# A nanobody at the strands and acidic edge of a VOC family protein

How can a binder cover greasy side chains when acidic ones lie right beside them? That was the problem posed by this site on a VOC family protein from Pseudomonadota. The target's V36, M37, F39 and W53 offered nonpolar surface, while its E38, D40 and E41 needed water or polar partners.

Target sequence: MTPVNALSHVSVGTNDFPSAKRFYDAVLGALEIRCVMEFDEGAGYGREFPEFWVQLPFDGAAANPGNGVHVCFNALSQAQVNAFHKTAIEMGAEDEGKPGFRTEYTENYYAAFVRDLDGHKIEAMCFVKKG

Starting nanobody: QVQLQESGGGLVQAGGSLRLSCAASEHIENLLFTGWFRQAPGKEREFVAAISKSSGKTYYADSVKGRFTISRDNAKRTQYLQMSSLKPEDTAVYYCAALVRLPDVGGNGLAFYWGQGTQVTVSS

Structure prediction before any mutation:
Amino acid sequence: MTPVNALSHVSVGTNDFPSAKRFYDAVLGALEIRCVMEFDEGAGYGREFPEFWVQLPFDGAAANPGNGVHVCFNALSQAQVNAFHKTAIEMGAEDEGKPGFRTEYTENYYAAFVRDLDGHKIEAMCFVKKG
Amino acid sequence: QVQLQESGGGLVQAGGSLRLSCAASEHIENLLFTGWFRQAPGKEREFVAAISKSSGKTYYADSVKGRFTISRDNAKRTQYLQMSSLKPEDTAVYYCAALVRLPDVGGNGLAFYWGQGTQVTVSS
Repeated sequence: MTPVNALSHVSVGTNDFPSAKRFYDAVLGALEIRCVMEFDEGAGYGREFPEFWVQLPFDGAAANPGNGVHVCFNALSQAQVNAFHKTAIEMGAEDEGKPGFRTEYTENYYAAFVRDLDGHKIEAMCFVKKG
Repeated sequence: QVQLQESGGGLVQAGGSLRLSCAASEHIENLLFTGWFRQAPGKEREFVAAISKSSGKTYYADSVKGRFTISRDNAKRTQYLQMSSLKPEDTAVYYCAALVRLPDVGGNGLAFYWGQGTQVTVSS
């Protein structure tokens, strides 16, 4: 099997897997990204391949967000970006950037940012075609 | 080295059935899942089905739910994919896969072992 994408998967840590699972099921579900696989203390999410994992750290120590690290998910529409942010906030995420255009970067970049229940920064974005 | 060997692929008419098998050459340490992915020419690999090592819980892609059944025989280190109601869009190379947790320095290693693949062709 020959991989096409440079990244196979990304993993982030949690010390409260049940809460993280409920969070990511709802939030990634808004992007039509599903839990593809779940084991006792971890879950893999994707559309066709489990590209994003949340799991208990191997050493059992506290999970930490990395300064300057974030994971960006491709949304299929502005509506999904809006739903991603709304759902995340309702589930207890910290707001890091309301849904909106990021014209300082490019005219058609539409995105939202939150920190998940473990402090990991996550983003959903799509490019909006001009009419 | 662990090797995964698929068998049971072939040519079948639409609406037909096939059973794929995948045998592991030896015990797989830290196994989380075994399962199947598929890849059609020019497309990304696609999850098909998986079965959890610890719980036996099964997972399916939406496109195959109700038509495919994954099972395993632990004594034979073999997993099976029963495919029914096959459609032309199921045509692909099917890869047996095992997902393992491999501890590494400072992190949680996840690794896939892959088989060589077996061709499934569904004609109309």

Residues are numbered sequentially along each chain, without an antibody numbering scheme. All structures and effects here came from computational prediction, and real binding may differ. Each step applied one or more swaps to the incumbent, the best design up to that point.

## CDR3 and CDR1 against the target

In step 1, swapping in N108F left the nanobody a weaker predicted binder. In CDR3, N108 had rested against the target's Q55 and P57 and hydrogen-bonded to the backbone of F58. Phenylalanine cannot form that side-chain bond, which may have mattered, but the variant could not be placed reliably. The starting design remained the incumbent.

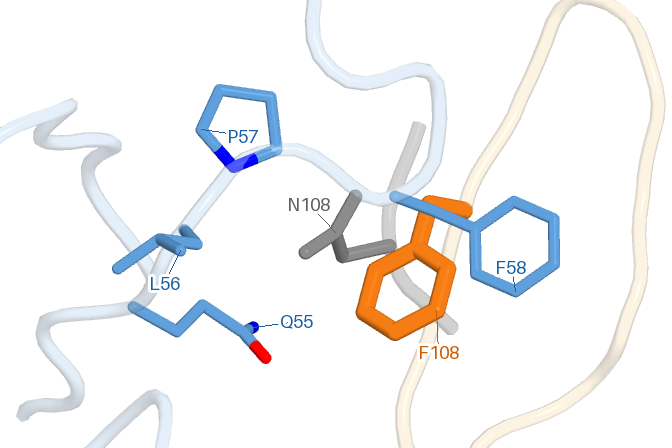
N108F near the target's Q55, P57 and F58, with the old side chain in gray, the new one in orange and target residues in blue. These views use one predicted model apiece and draw its polar contacts as dashes; the text follows the consensus of the predictions, so the two can differ.

Once F33S was made in step 2, the binder was predicted to grip the target far more tightly, and it became the incumbent. The large CDR1 ring had lain against the target's M37, E38 and F39, whereas serine only grazed M37 and E38. The binder's F37 and F47 lost contact with M37, and its E44 lost a hydrogen bond to N5.

CDR2, however, gained: A50 met the target's M37, S54 hydrogen-bonded to D40, and K57 formed a salt bridge with E38. The ring had probably held CDR2 away from these partners. A residue can be in extensive contact and still obstruct a better fit.

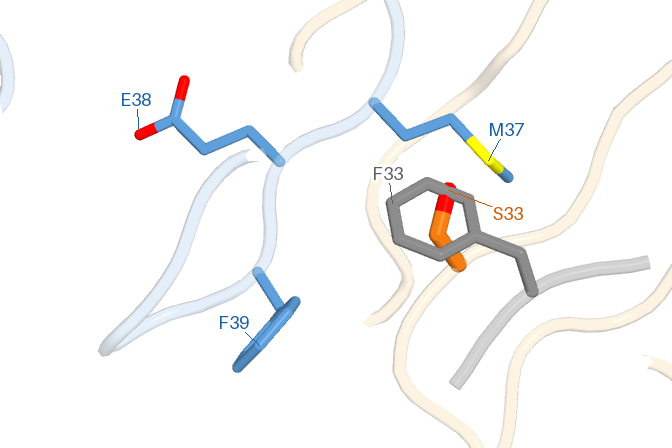
F33S beside the target's M37, E38 and F39.

## CDR2 and the strand around E38

Step 3 changed the binder by S52E, and a large predicted impairment followed. In CDR2, S52 had hydrogen-bonded to the backbone of the target's E38. Glutamate instead lay against E38 and F39 and bonded to the backbone of D40, but brought its negative charge close to that aspartate. Repulsion plausibly outweighed the added contact, and the swap was dropped.

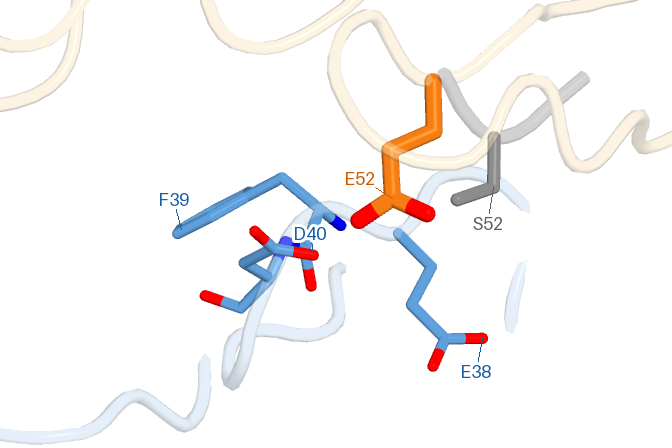
S52E beside the target's E38, F39 and D40.

In step 4, swapping in A50I+Y59W+G107L gave a much weaker predicted binder, which was discarded. In CDR2, A50 had touched the target's M37, and Y59 had covered C35, V36 and E38 while hydrogen-bonding to E38. G107 in CDR3 had just brushed F58. All three replacements added bulk, so crowding was possible, but no dependable complex emerged and no single swap could be blamed.

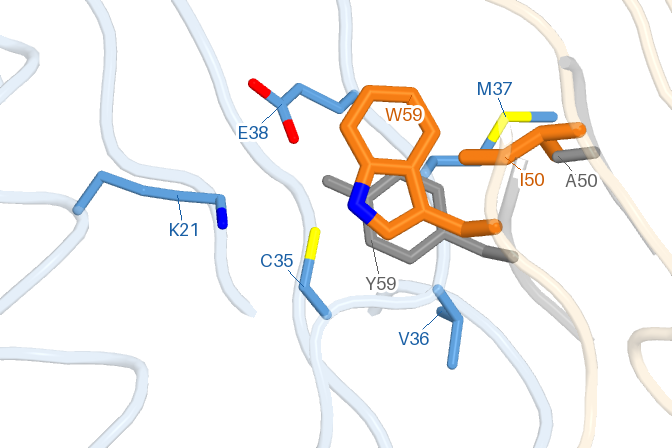
Y59W and A50I along the target's C35, V36, M37 and E38.

## Across the three loops

Once S33A+G107S+N108F was made in step 5, the modelled grip was looser than the incumbent's. A33 grazed the target's M37 and E38 just as serine had. Binder residues 107 and 108, previously in faint contact, both engaged: S107 lay against P57 and F58 and hydrogen-bonded to F58 and D59, while F108 met G13, Q55 and P57, with a backbone hydrogen bond to Q55. These gains did not explain the decline. The F33S design stayed in place.

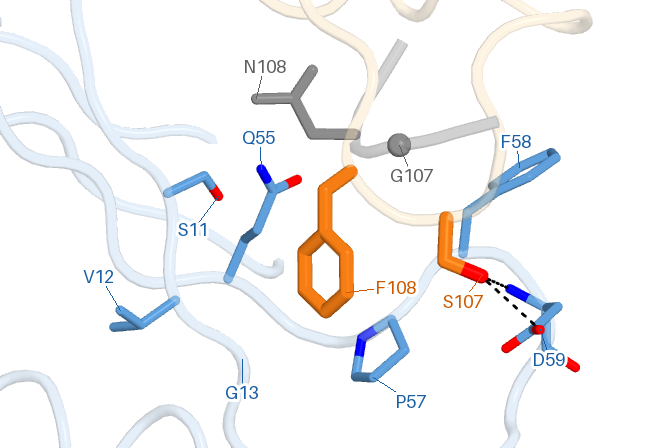
N108F and G107S near the target's G13, Q55, P57, F58 and D59.

Step 6 changed the binder by S54Y+K57E+R101Y, and predicted binding was severely impaired. The swaps replaced three polar anchors: S54 had bonded to the target's D40, K57 had paired with E38, and R101 in CDR3 had bonded to Q55 while lying against F39 and F58. Putting an acid where lysine had faced E38 was a chemical suspect, but the variant had no trustworthy placement and the effects could not be separated. None was kept.

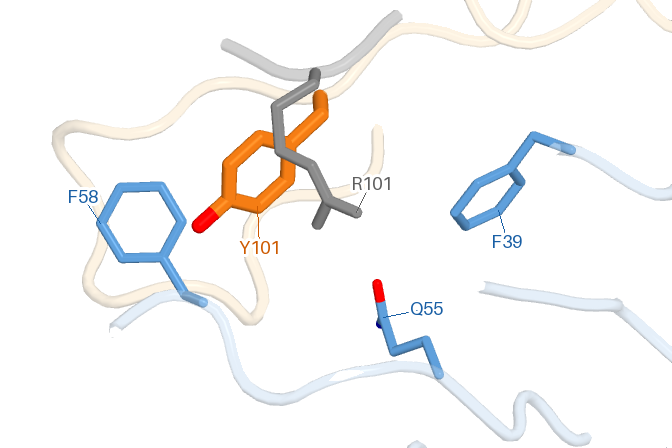
R101Y near the target's F39, Q55 and F58, with the variant laid onto the earlier design's pose.

In step 7, swapping in S33V+P103S+G107S left an about equally good predicted binder. Valine sat against the target's M37 and F39, more closely engaged than serine had been, while both new CDR3 serines only skimmed F58. The binder's F37 and Y59 also gained contact with M37, and its W114 with M1. Position 33 thus seemed to have room for a small branched side chain, at least in this combination. Without a net gain, the incumbent stayed.

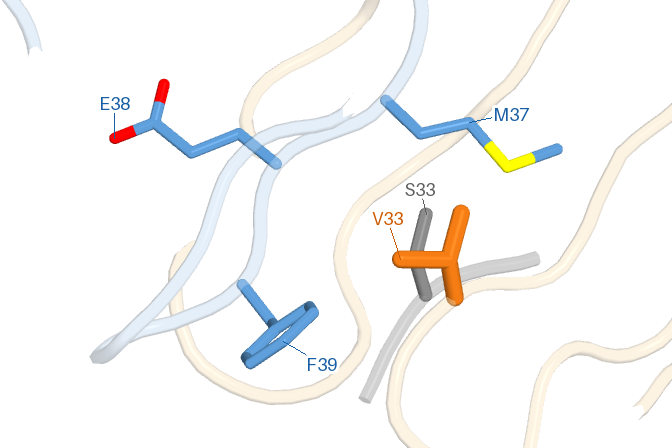
S33V beside the target's M37, E38 and F39.

Once A50R+S52K+D104E was made in step 8, the expected grip became far looser, and the variant was set aside. The binder's A50 had met the target's M37, S52 had bonded to the backbone of E38, and D104 had made no lasting contact. Positive charges might seem suited to an acidic target, but these long side chains replaced small ones close against a strand. Lack of room was a plausible cause, though the model found no convincing arrangement to show it.

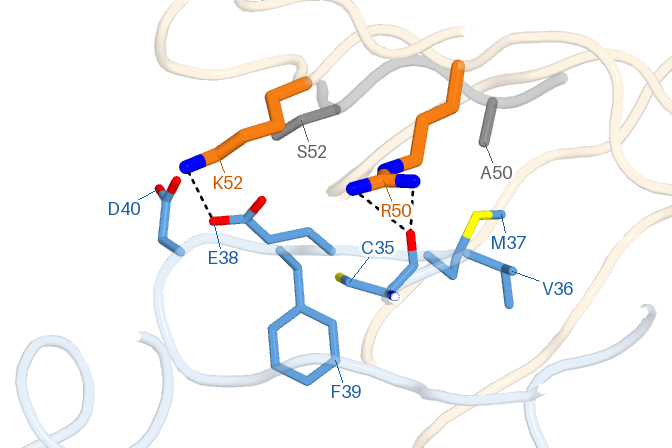
A50R and S52K along the target's C35 to D40.

Step 9 changed the binder by S54N+P103T+N108F, and predicted binding was enhanced. All three swaps entered the new incumbent. N54 kept serine's hydrogen bond to the target's D40 and added close contact with it. T103 brushed F58, where proline had made no steady contact. F108 settled against H9, S11 and W53, with a backbone hydrogen bond to Q55, where asparagine had only grazed Q55 and F58. The binder's E46 and F112 lost contacts with E48 and F49, respectively.

The phenylalanine now had aromatic neighbours that it had lacked in step 5, which suggested that its value depended on the rest of the binder. The gain still belonged to the three swaps together.

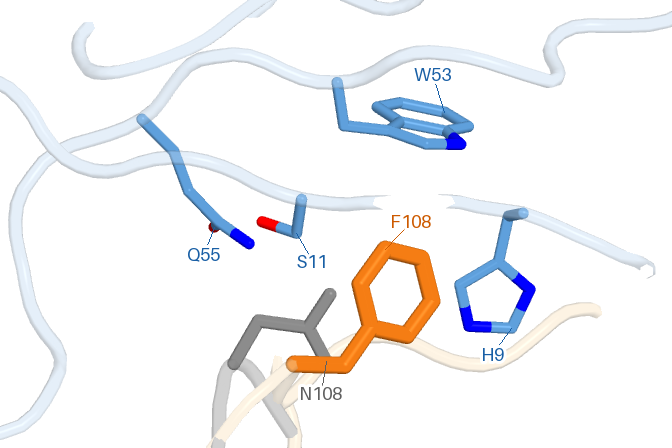
N108F among the target's H9, S11, W53 and Q55.

## Around the target's F39 and W53

In step 10, swapping in L32I produced a far weaker predicted binder, so leucine stayed. This CDR1 residue had rested on the target's F39 from the start. Isoleucine is just as greasy but branches nearer the backbone, which might have disturbed the fit or the loop's shape. The complex was too uncertain to tell.

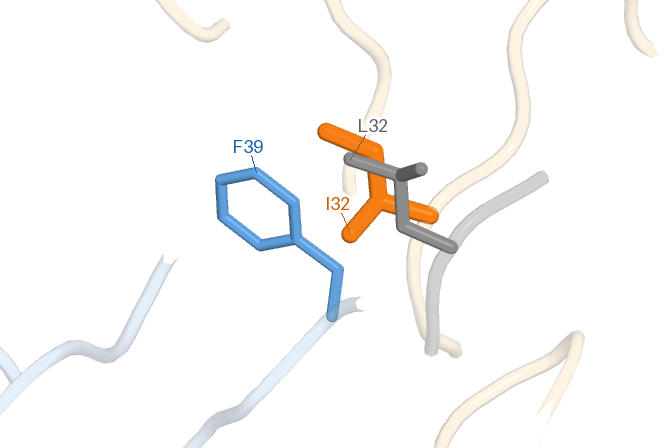
L32I beside the target's F39.

Once L32I+R101S+F108W was made in step 11, the computed grip was again far looser, with no reliable binding geometry. Besides altering the contact with the target's F39, the swaps removed R101, which by now paired with E41 as well as bonding to Q55, and enlarged the ring facing H9, S11 and W53. Since L32I alone had caused a large drop, the result said little about the other two. The incumbent was unchanged.

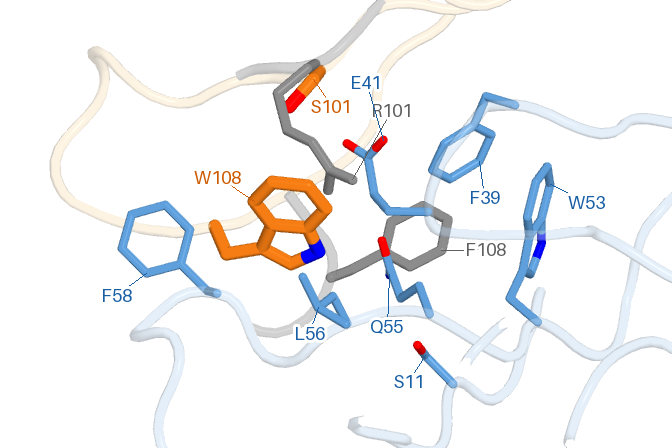
F108W and R101S near the target's S11, E41, W53 and Q55, with the variant laid onto the earlier design's pose.

## The CDR3 tip and the strand contacts

Step 12 changed the binder by V105F, and what followed was a predicted impairment. Valine in CDR3 had made glancing contact with the target's F58, but phenylalanine found no steady partner. A larger greasy group left exposed may have been a cost without a return, and valine was retained.

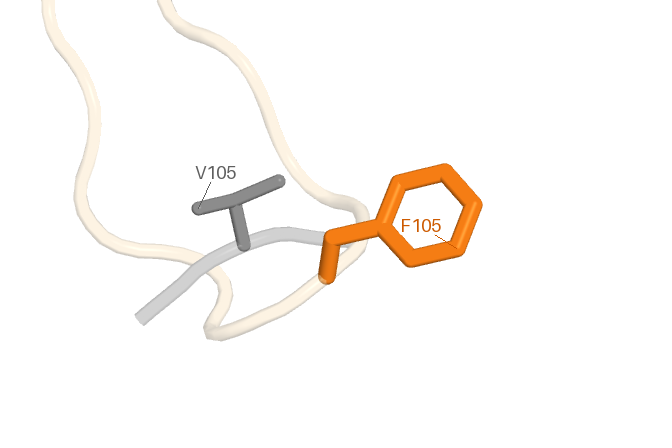
V105F, with the old binder laid onto the new pose and no target residue close enough to be drawn.

In step 13, swapping in Y59R left a much weaker predicted binder, which was rejected. Arginine kept tyrosine's contacts with the target's C35 and V36 and replaced its hydrogen bond to E38 with a salt bridge. However, it also approached the target's positive K21, and the binder's E44 came near the negative E48. Those repulsions and the loss of the flat ring probably cost more than the salt bridge supplied.

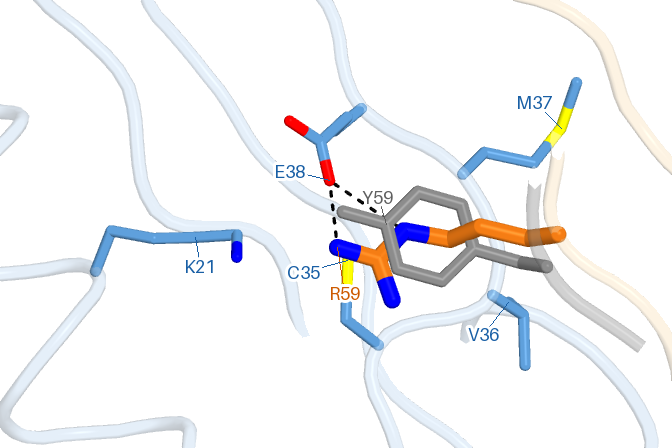
Y59R among the target's K21, C35, V36 and E38.

Once F108L was made in step 14, the binder was expected to grip more loosely. Leucine merely brushed the target's S11, losing the ring's contacts with H9 and W53 and the backbone bond to Q55. The binder's F112 regained contact with F49, evidently too little to compensate. This single swap supported the value of phenylalanine in this incumbent, and F108 stayed.

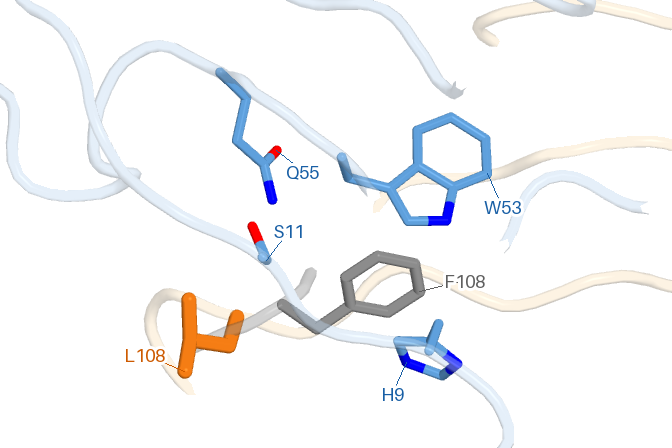
F108L near the target's H9, S11, W53 and Q55.

Step 15 changed the binder by S33R, and a large predicted impairment followed. Serine had sat lightly beside the target's M37 and E38. Arginine might have paired with that glutamate, but no credible complex was obtained. Together with step 2, this suggested that position 33 had little room for a large side chain, and serine was kept.

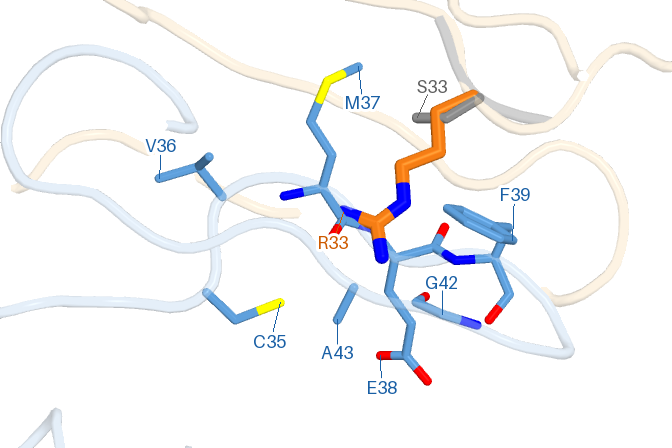
S33R near the target's M37, E38 and F39, with the variant laid onto the earlier design's pose.

In step 16, swapping in A50G+L102E+V105A gave a far weaker predicted binder and was not carried forward. Glycine lost alanine's contact with the target's M37, and both CDR3 replacements lost faint contacts with F58. The binder's S52 let go of the E38 backbone and Y59 left C35, although S33 and S55 gained hydrogen bonds to E38 and D40, respectively. The new polar bonds apparently did not make up for the losses, which could not be traced to one swap.

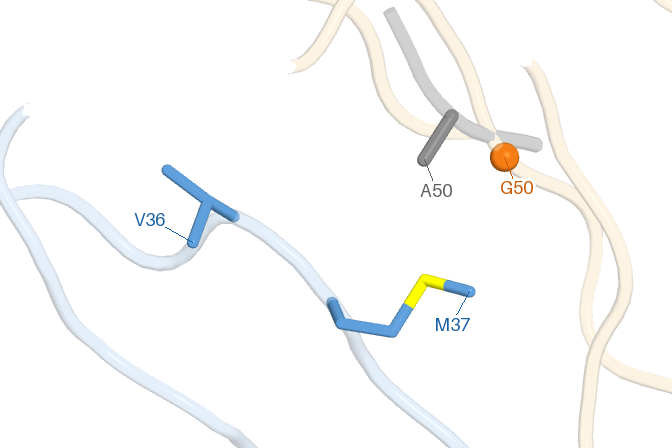
A50G beside the target's V36 and M37.

Once Y59D+L102G+L110P was made in step 17, the predicted grip was far looser, and the incumbent stood. Aspartate replaced the ring over the target's C35 and V36 with an acid at a position facing E38. In CDR3, L102 had grazed F58 and L110 had lain against F39 and W53, and glycine and proline could both have reshaped that loop. With no well-defined complex, these explanations remained conjecture.

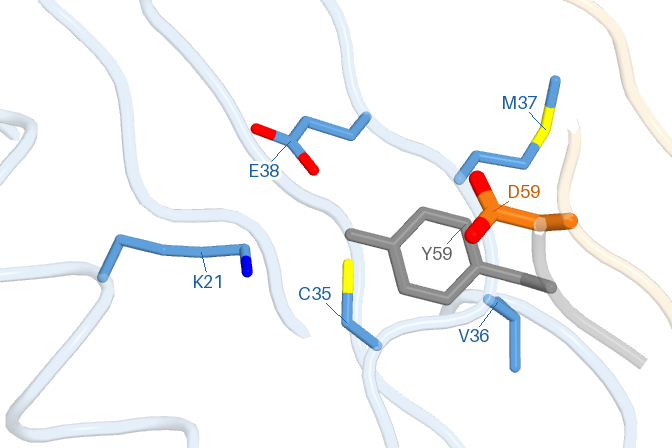
Y59D near the target's K21, C35, V36 and E38.

## The resulting interface

The best design overall came from step 9 and carried F33S+S54N+P103T+N108F. It was predicted to bind far better than the starting nanobody, and its interface was modelled with confidence.

Final nanobody: QVQLQESGGGLVQAGGSLRLSCAASEHIENLLSTGWFRQAPGKEREFVAAISKNSGKTYYADSVKGRFTISRDNAKRTQYLQMSSLKPEDTAVYYCAALVRLTDVGGFGLAFYWGQGTQVTVSS

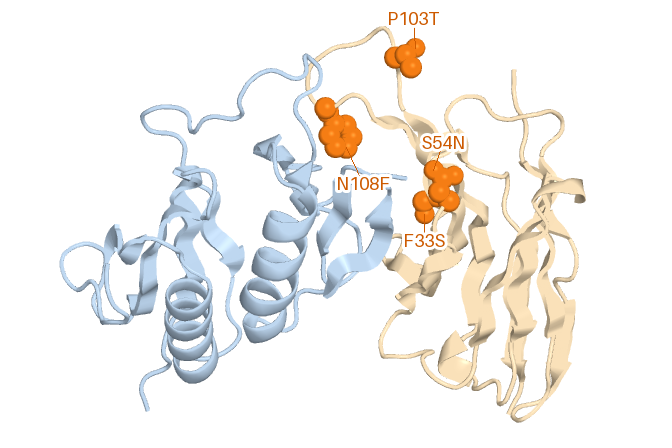
The whole final complex, with the target in pale blue, the binder in pale orange and the side chains that differ from the start as orange spheres.

## What this target wants

Along the target's C35 to D40, the predictions favored a close approach by compact binder residues: serine at 33, alanine at 50 against M37, and serine at 52 bonding to the E38 backbone. Beside them, N54 bonded to D40, K57 paired with E38, and Y59 combined a flat ring with a hydrogen bond to E38.

Over the target's F39 and W53, the favored design placed greasy side chains: L32, L99, L110 and F112. It also had a phenylalanine at 108, which helped when it could reach H9, S11 and W53, and an arginine at 101 serving E41 and Q55. The framework's F37 and W114 covered the target's F49, and its F47 met V36.

The predictions disfavored large side chains at binder position 33, an acid at 52 beside the target's D40, arginine at 59 near K21, isoleucine at 32, and an exposed ring at 105. Extra contacts or a new salt bridge were no guarantee of better predicted binding, because each side chain also had to suit the space and the charges around it.